# Reading an antibody interface with a PqqD family chaperone

The target is a lasso peptide biosynthesis PqqD family chaperone from an unclassified Alteromonas, possibly a single domain of it: MQAPIGKTSLITKNQDIVDASIDGETVMMSLENGEYYGLDPIASMIWDSLHTPLTVDGLIDTLMSEYEVSPETCLKDVLAFLESLRQHNLISVEA

The starting binder is an antibody Fv: VH: QVHLVQSGAEVKKPGASVKVSCKASGYRSKKYAIHWVRQAPGQRLEWMGWIKADSGETRYSQKFQDRVTITRDTSASTAYMELSSLRSEDTAVYYCALSRLFIYSQAFDIWGQGTMVTVSS VL: DIVMTQSPDSLAVSLGERATINCKSSQNLLDSFLDFNLLAWYQQKPGQPPKLLFYWASSRYSGVPDRFSGSGSGTDFTLTISSLQAEDVAVYYCHQYYNLPFTFGGGTKVEIK

This is the structural model for those sequences.
């Protein structure tokens, strides 16, 4: 069982992901299952910011500086998005 | 706090045009779109189009695209919706709305108070 | 266009009883990659703009009472009020934001029996 993702968790892109940007949207393929995934524009921006490992708090700070989202909503929705990425084996999480 | 304030009620004759304003206040970012949604008395909500605050890019519902023009004035933080060639069935409350939700979400959490437009002969 | 169909058109519920509102879309609203249903619920009282209740079908918007819950996935969605209060008398709308044009359901009027 994986630990919940928290504010201090370090988020890293997994190495065997092939991606490209098409019209500001990220399209990626997992080498594990060969499936292609499209991300929405904001999800694509988050994915791009993970080019270096970031803590969840660091990601939240970046998003709060660019978008008019409440802190509560930003945290909740970012955690839900990151959990979905982890379940698809796209990221690794270190506590 | 972010909120949207619309211009007051309008009474128009068939064939005229109406221009409704929507002023956004409390925003720190320009990365949002103003949507226009109308509701005829007792009817469902109907999406008309949107404008991006930063670029001015617009999209229109095909139903309205020949008659609606959405614009903005970035210096006044105000969007405008103009509907031309008015008919009696255009009688409705016109709302502006936006989403502060962002990841996989375009649900409208901020709404203007609504502007009643009455078209009568 | 994606057609949103709500049922019932109206319902009368005794105070403290459960109200159940259904919404069906003409196409699947689940994102093709991630597990997010692109559906919202709104409450609208007379003379007021709609108020957001849920996004992602089941994610509660800030300030929405716990007696409200959203559920469902794909094409079939439900809004439930577990114990109806007097202030819950309103028209409820579902809304798809999967594709433009965004479309809304016909509404469900909830009244006290």
């Amino acid at each position: 069982m994986q630990a919940p993702i928290g504010k201090t968790s370090l988020i890293t892109k997994n190495q065997d992901i092939v991606d490209a940007s098409i019209d500001g949207e990220t399209v990626m393929m997992s080498l594990e299952n060969g499936e292609y995934y499209g991300l929405d524009p904001i999800a694509s921006m988050i994915w791009d910011s993970l080019h270096t490992p970031l803590t969840v708090d660091g990601l939240i700070d970046t998003l709060m500086s660019e978008y008019e989202v409440s802190p509560e909503t930003c945290l909740k929705d970012v955690l839900a998005f990151l959990e979905s990425l982890r379940q698809h084996n796209l990221i690794s999480v270190e506590a | 706090q972010v909120h949207l304030v619309q211009s007051g009620a309008e009474v128009k004759k068939p064939g005229a045009s109406v221009k409704v304003s929507c002023k956004a206040s409390g925003y720190r970012s320009k990365k949002y779109a103003i949507h226009w949604v109308r509701q005829a008395p007792g009817q469902r909500l109907e999406w008309m189009g949107w404008i991006k605050a930063d670029s001015g890019e617009t999209r229109y519902s095909q139903k309205f695209q020949d008659r609606v023009t959405i614009t903005r004035d970035t210096s006044a933080s105000t969007a405008y919706m103009e509907l031309s060639s008015l008919r009696s069935e255009d009688t409705a409350v016109y709302y502006c709305a936006l989403s502060r939700l962002f990841i996989y979400s375009q649900a409208f959490d901020i709404w203007g108070q609504g502007t009643m437009v009455t078209v009568s002969s | 266009d994606i057609v949103m169909t709500q049922s019932p058109d109206s319902l009368a519920v005794s105070l403290g009883e459960r109200a159940t509102i259904n919404c069906k879309s003409s196409q699947n609203l689940l994102d093709s990659f991630l597990d997010f249903n692109l559906l919202a619920w709104y409450q609208q009282k007379p003379g007021q703009p709609p108020k957001l209740l849920f996004y992602w079908a089941s994610s509660r918007y800030s300030g929405v009472p716990d007696r409200f819950s959203g559920s469902g996935s794909g094409t079939d969605f439900t809004l439930t009020i577990s114990s109806l209060q007097a202030e819950d008398v309103a028209v409820y709308y579902c809304h798809q934001y999967y594709n433009l044009p965004f479309t809304f359901g016909g509404g469900t009027k909830v009244e006290i029996k």

The site is largely helical. It includes a hydrophobic surface around Ile42, Leu63 and Phe81, an acidic loop carrying Glu66 and Glu68, the charged neighbours Lys76 and Asp77, and a patch around Tyr37 and His88.

Binder residues are marked VH or VL, and unmarked residues belong to the target. Numbering is sequential along each chain. All structures here are modelled, and effects on binding are predicted from them rather than measured. The starting design is the initial running best.

## CDR-H1, CDR-L1 and CDR-H3

Q: What happens when VH p.Arg28Val in CDR-H1 is combined with VL p.Phe33Ser in CDR-L1?

A: The variant is expected to be a much weaker binder. VH Arg28 forms a salt bridge with Glu68, while VL Phe33 lies against Tyr37, Leu39, His88 and Leu90. The variant cannot be placed reliably on the target. Losing the charge, the ring or both may be responsible.

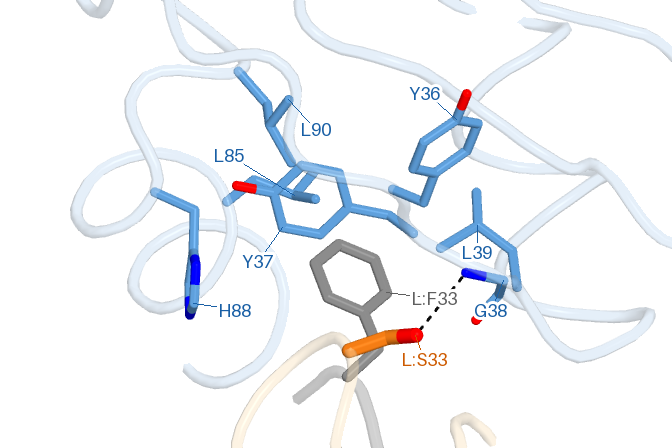
VL p.Phe33Ser near Tyr37, His88 and Leu90, with the old side chain gray, the new one orange and target residues blue. Here and below, any dashes link polar atoms that lie close in one sampled model; some don't hold up in repeat predictions, and the text doesn't count them.

Q: How does VH p.Arg100Asn in CDR-H3 fare?

A: It is predicted to impair binding. Both side chains only graze Glu68 and Val69, so direct contacts explain little. Arginine may offer longer-range attraction to the acidic loop, and VH Tyr104 also loses its contact with Phe81.

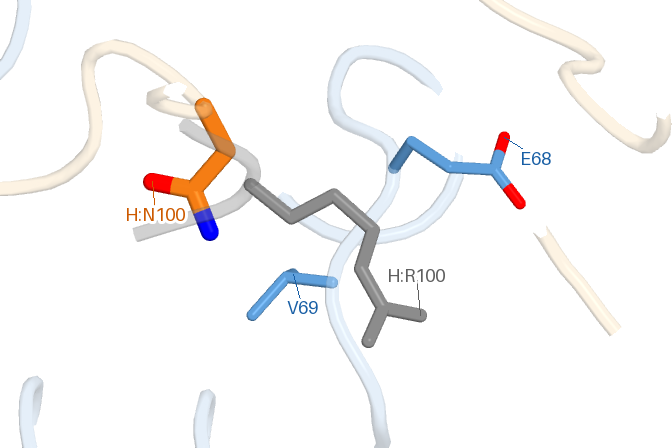
VH p.Arg100Asn beside Glu68 and Val69.

Q: What does VH p.Phe102Tyr do in the same loop?

A: This change is computed to be unfavorable. The ring keeps Ile42 and Val69 but trades Leu63 and Cys74 for Asp77, and the salt bridge from VH Lys31 to Glu66 disappears. The added hydroxyl probably suits this nonpolar surface poorly.

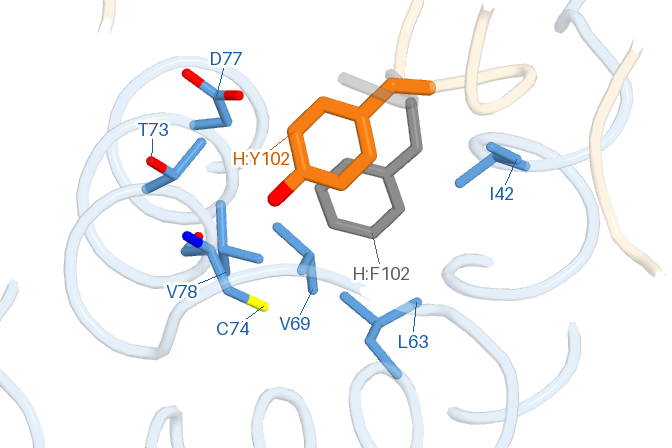
VH p.Phe102Tyr among Ile42, Leu63, Val69, Cys74 and Asp77.

## Around Lys76 and Glu66

Q: What follows from VL p.Ser59Tyr in CDR-L2?

A: It is expected to hurt. Serine hydrogen-bonds to Lys76, whereas tyrosine rests against Lys76 and Ala80 without that bond. The extra surface apparently fails to replace the polar interaction.

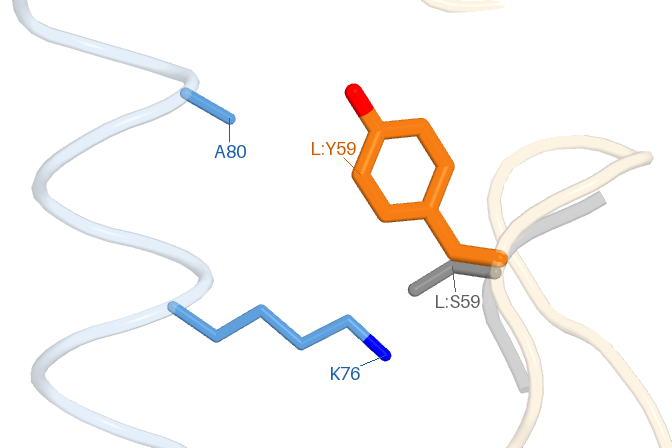
VL p.Ser59Tyr beside Lys76 and Ala80.

Q: And if VL p.Ser59Tyr comes with VH p.Lys31His in CDR-H1?

A: The pair is predicted to be damaging. Histidine stays against Tyr67 but lacks lysine's salt bridge to Glu66, consistent with its being mostly neutral. VL Tyr59 again lacks the bond to Lys76, and VH Arg28 loses its salt bridge too.

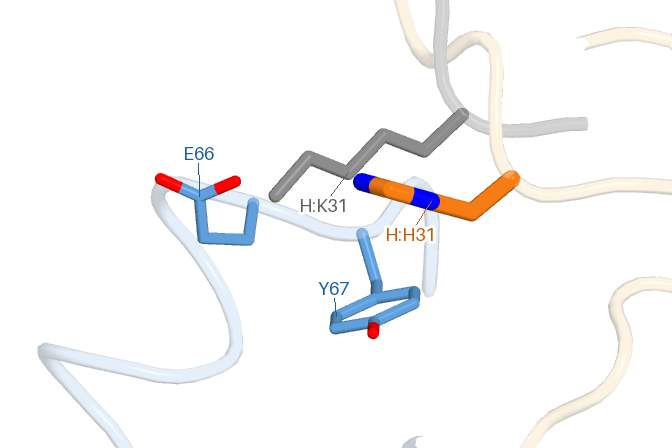
VH p.Lys31His beside Glu66 and Tyr67.

Q: How do VH p.Ser29Gly in CDR-H1 and VL p.Ser59Ile fare together?

A: A weaker binder is expected. VH Ser29 hydrogen-bonds to the Glu66 backbone and VL Ser59 to Lys76, and neither replacement has a hydroxyl to do so. Glycine only brushes Glu66, while isoleucine finds no lasting partner.

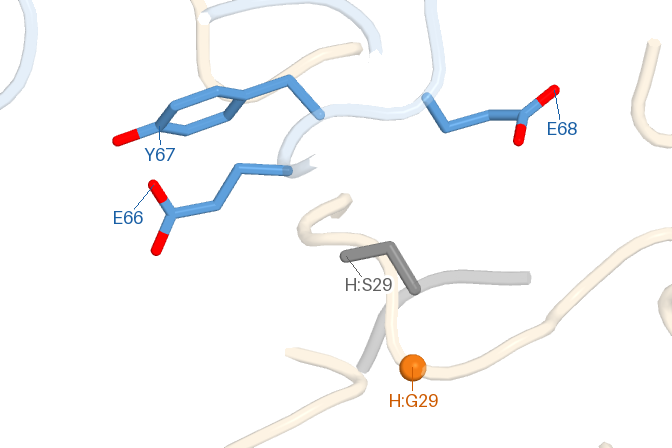
VH p.Ser29Gly near Glu66, Tyr67 and Glu68.

Q: What about VL p.Phe33Val with the framework change VL p.Tyr55Lys?

A: Together they are predicted to impair binding severely, and no dependable complex emerges. VL Tyr55 hydrogen-bonds to Lys76 and Asp77, and a lysine there might be repelled by Lys76. Valine also offers the Tyr37 patch less surface than phenylalanine. The two effects cannot be separated.

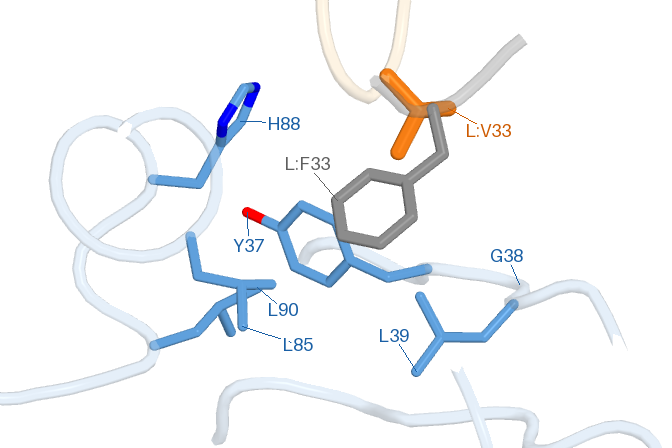
VL p.Phe33Val near Tyr37, Leu39, His88 and Leu90.

Q: What is the effect of VL p.Ser62Arg in CDR-L2?

A: It is computed to be highly unfavorable. Serine only skims Glu72, which might seem a natural partner for arginine, yet the variant has no reliable modelled position. The contacts do not explain this result.

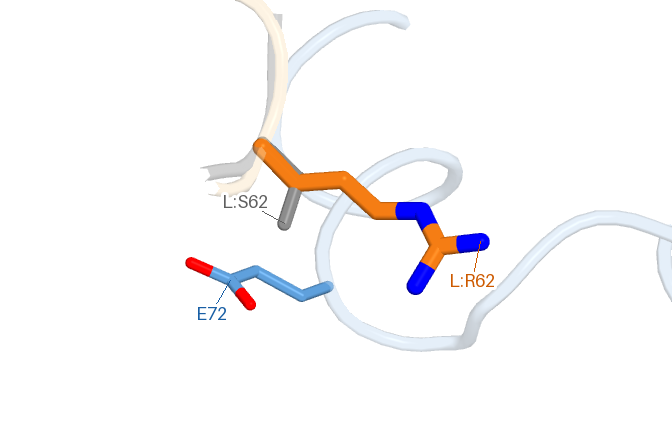
VL p.Ser62Arg beside Glu72.

## Around Phe81, Tyr37 and Asp77

Q: How does VH p.Tyr104Asn in CDR-H3 compare with the running best?

A: It is expected to be a far weaker binder. VH Tyr104 hydrogen-bonds with Asp40 and sits against Asp40, Ala43 and Phe81. The new contacts are uncertain, but asparagine is probably too small and polar to cover that surface.

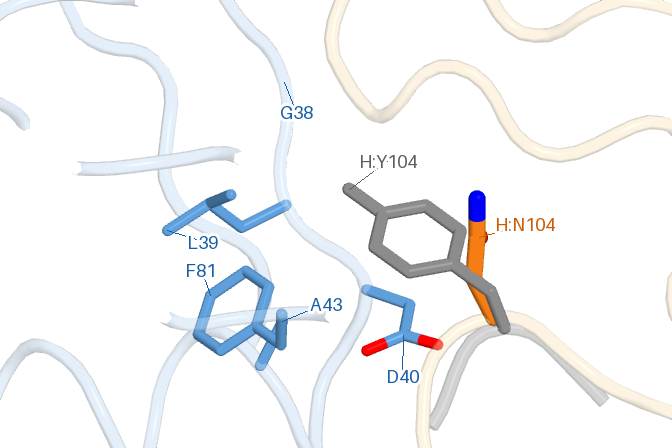
VH p.Tyr104Asn near Asp40, Ala43 and Phe81.

Q: What comes of VH p.Lys31His plus VL p.Phe36Trp in CDR-L1?

A: The combination is predicted to be very damaging. Histidine replaces the Glu66 salt bridge with a hydrogen bond, and tryptophan keeps phenylalanine's contacts with Ala80 and Phe81. Elsewhere, VH Phe102 loses Val69 and VH Tyr104 loses Phe81. The larger ring may disturb CDR-H3, though neither change is tested alone.

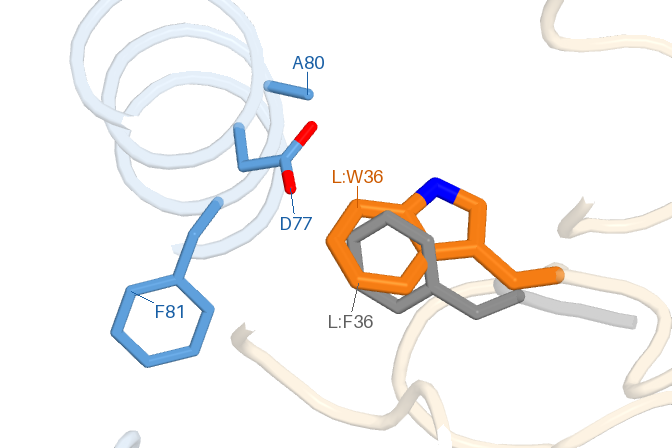
VL p.Phe36Trp beside Asp77, Ala80 and Phe81.

Q: What does VL p.Phe36Met do by itself?

A: It is expected to hurt greatly, and the modelled complex becomes unreliable. A flexible methionine probably cannot reproduce the flat face that phenylalanine presents to Ala80 and Phe81.

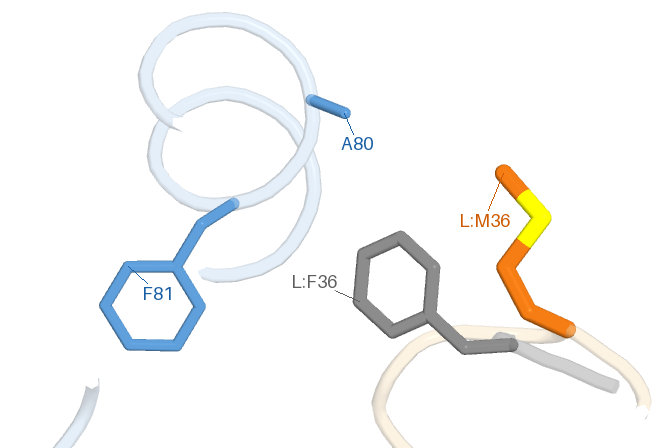
VL p.Phe36Met beside Ala80 and Phe81.

Q: And VL p.Phe33Leu?

A: This change is computed to be unfavorable. Leucine retains the Tyr37 contact and the backbone hydrogen bond to His88, but no longer nestles against Leu39, His88 or Leu90. The patch seems to need the ring's reach as well as its hydrophobicity.

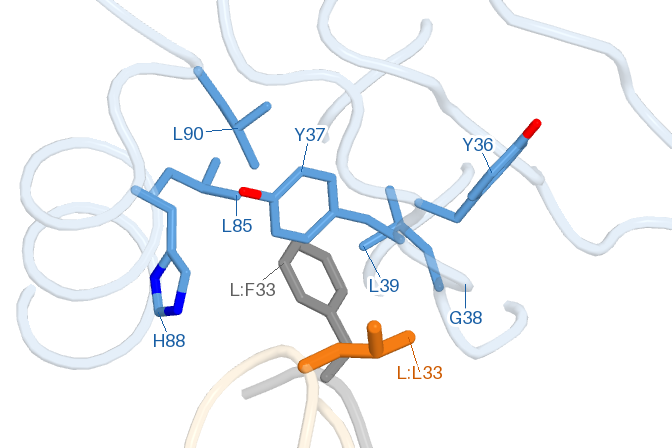
VL p.Phe33Leu among Tyr37, Leu39, His88 and Leu90.

Q: How does VL p.Tyr55Trp fare?

A: It is predicted to impair binding sharply, leaving no trustworthy placement. Tryptophan is bulkier and lacks tyrosine's hydroxyl, so it probably cannot preserve the hydrogen bonds to Lys76 and Asp77.

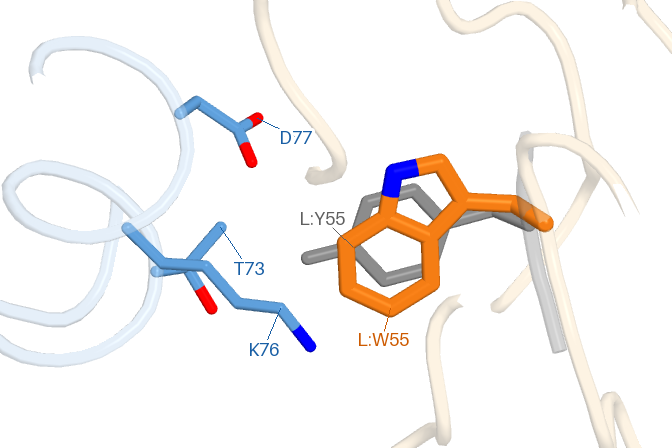
VL p.Tyr55Trp near Thr73, Lys76 and Asp77.

## The acidic loop and the hydrophobic helices

Q: What happens with VH p.Ser29Asp and VH p.Tyr104Gly?

A: A much weaker binder is expected, with unresolved geometry. Aspartate brings negative charge toward Glu66 and Glu68, while glycine removes the ring covering Ala43 and Phe81. The earlier asparagine variant suggests that losing this ring could be enough.

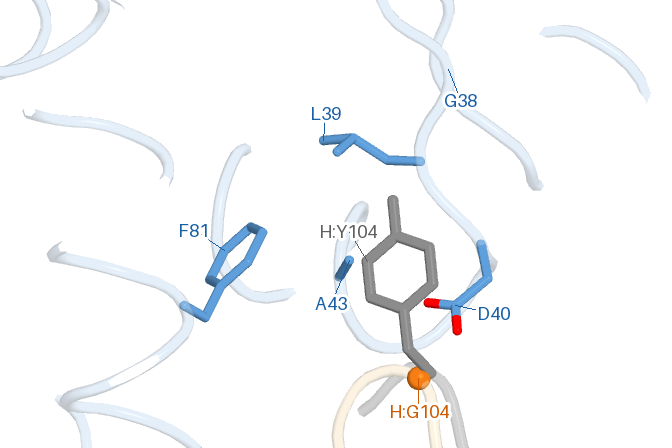
VH p.Tyr104Gly near Asp40, Ala43 and Phe81.

Q: What about VH p.Ile103Ser in CDR-H3 together with VL p.Phe33Trp?

A: The pair is computed to be strongly unfavorable and yields no credible complex. VH Ile103 fits against Ile46, Asp77, Val78 and Phe81, a mostly nonpolar surface that serine would cover poorly. Tryptophan may also crowd the Tyr37 patch, so the cause remains open.

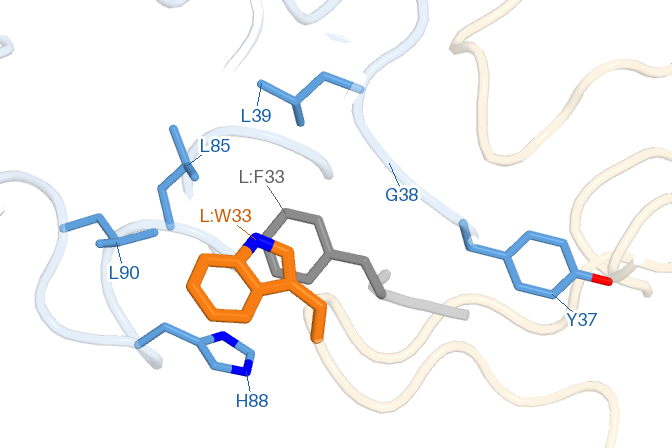
VL p.Phe33Trp near Tyr37, Leu39, His88 and Leu90.

Q: What does VH p.Ser29Gly do alone?

A: It is predicted to be damaging. The hydrogen bond to the Glu66 backbone goes, as do the salt bridges from VH Arg28 and VH Lys31. Serine may help hold CDR-H1 in a shape that presents those charges.

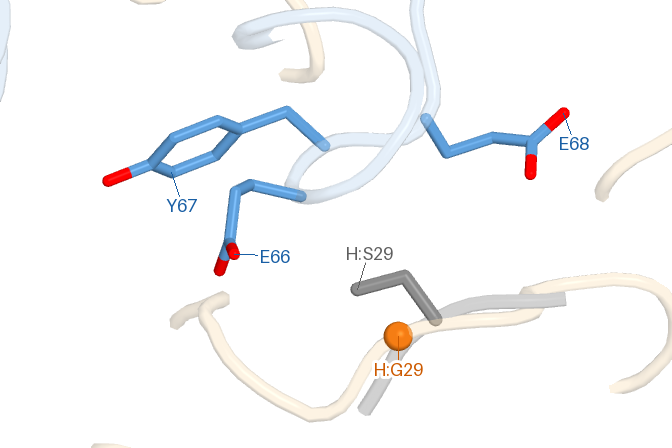
VH p.Ser29Gly beside Glu66, Tyr67 and Glu68.

Q: How do VH p.Tyr27Asn in CDR-H1 and VH p.Leu101Phe in CDR-H3 fare together?

A: They are predicted to improve binding, and both enter the running best. VH Leu101 only brushes Thr73 and Asp77, whereas phenylalanine settles against Ile42, Leu63, Tyr67, Val69 and Cys74, taking over Ile42 and Val69 from VH Phe102. VH Asn27 keeps little of tyrosine's contact with Glu68. Better hydrophobic filling is a plausible explanation, but no variant isolates either change.

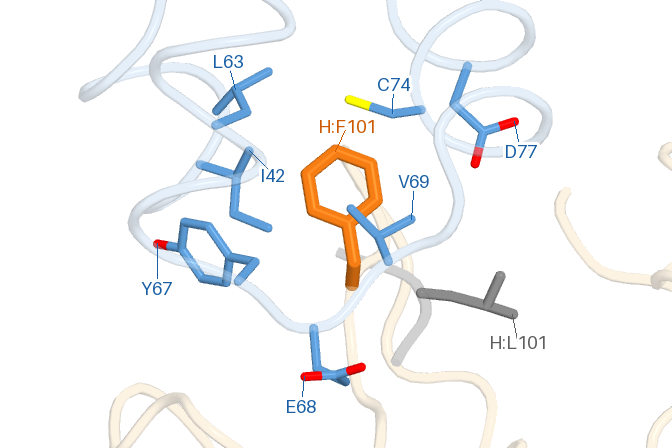
VH p.Leu101Phe among Ile42, Leu63, Tyr67, Val69 and Cys74.

Q: On that background, what does VH p.Tyr104Trp do?

A: It is expected to help and is carried forward. Tryptophan keeps the contacts with Leu39, Asp40 and Ala43 and the backbone hydrogen bond to Asp40, but gives up Phe81. VH Arg28 gains a hydrogen bond to the Met64 backbone, while VH Ser29 and VH Lys31 lose contacts with the acidic loop. The broader ring may cover its patch better, although the contacts alone do not explain the gain.

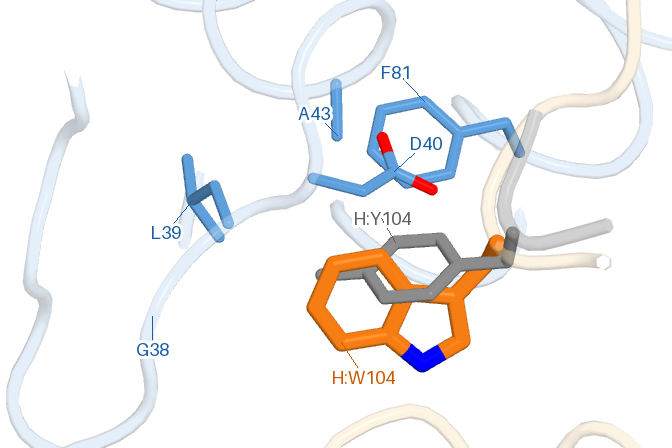
VH p.Tyr104Trp near Leu39, Asp40, Ala43 and Phe81.

## The whole interface

The overall best design carries VH p.Tyr27Asn, VH p.Leu101Phe and VH p.Tyr104Trp, and is expected to be a much stronger binder than the start: VH: QVHLVQSGAEVKKPGASVKVSCKASGNRSKKYAIHWVRQAPGQRLEWMGWIKADSGETRYSQKFQDRVTITRDTSASTAYMELSSLRSEDTAVYYCALSRFFIWSQAFDIWGQGTMVTVSS VL: DIVMTQSPDSLAVSLGERATINCKSSQNLLDSFLDFNLLAWYQQKPGQPPKLLFYWASSRYSGVPDRFSGSGSGTDFTLTISSLQAEDVAVYYCHQYYNLPFTFGGGTKVEIK

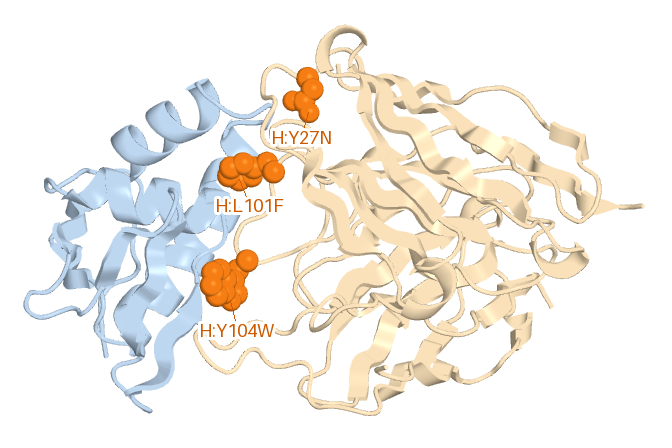
The final complex, with the target pale blue, the binder pale orange and side chains that differ from the start shown as orange spheres.

The predictions favor a hydrophobic CDR-H3, with VH Phe101 against Ile42 and Leu63, VH Ile103 against Val78 and Phe81, and a large aromatic at VH 104, preferably tryptophan, beside Asp40. They also favor phenylalanine at VL 33 for the Tyr37 patch and at VL 36 for Ala80 and Phe81.

Around these, the preferred design keeps specific polar partners: VH Arg28 for Glu68, VL Tyr55 for Asp77 and VL Ser59 for Lys76. The predictions argue against small residues at VH 104, a hydroxyl on VH Phe102, glycine at VH 29, asparagine at VH 100, bulkier residues at VL 55 or VL 59, and arginine at VL 62.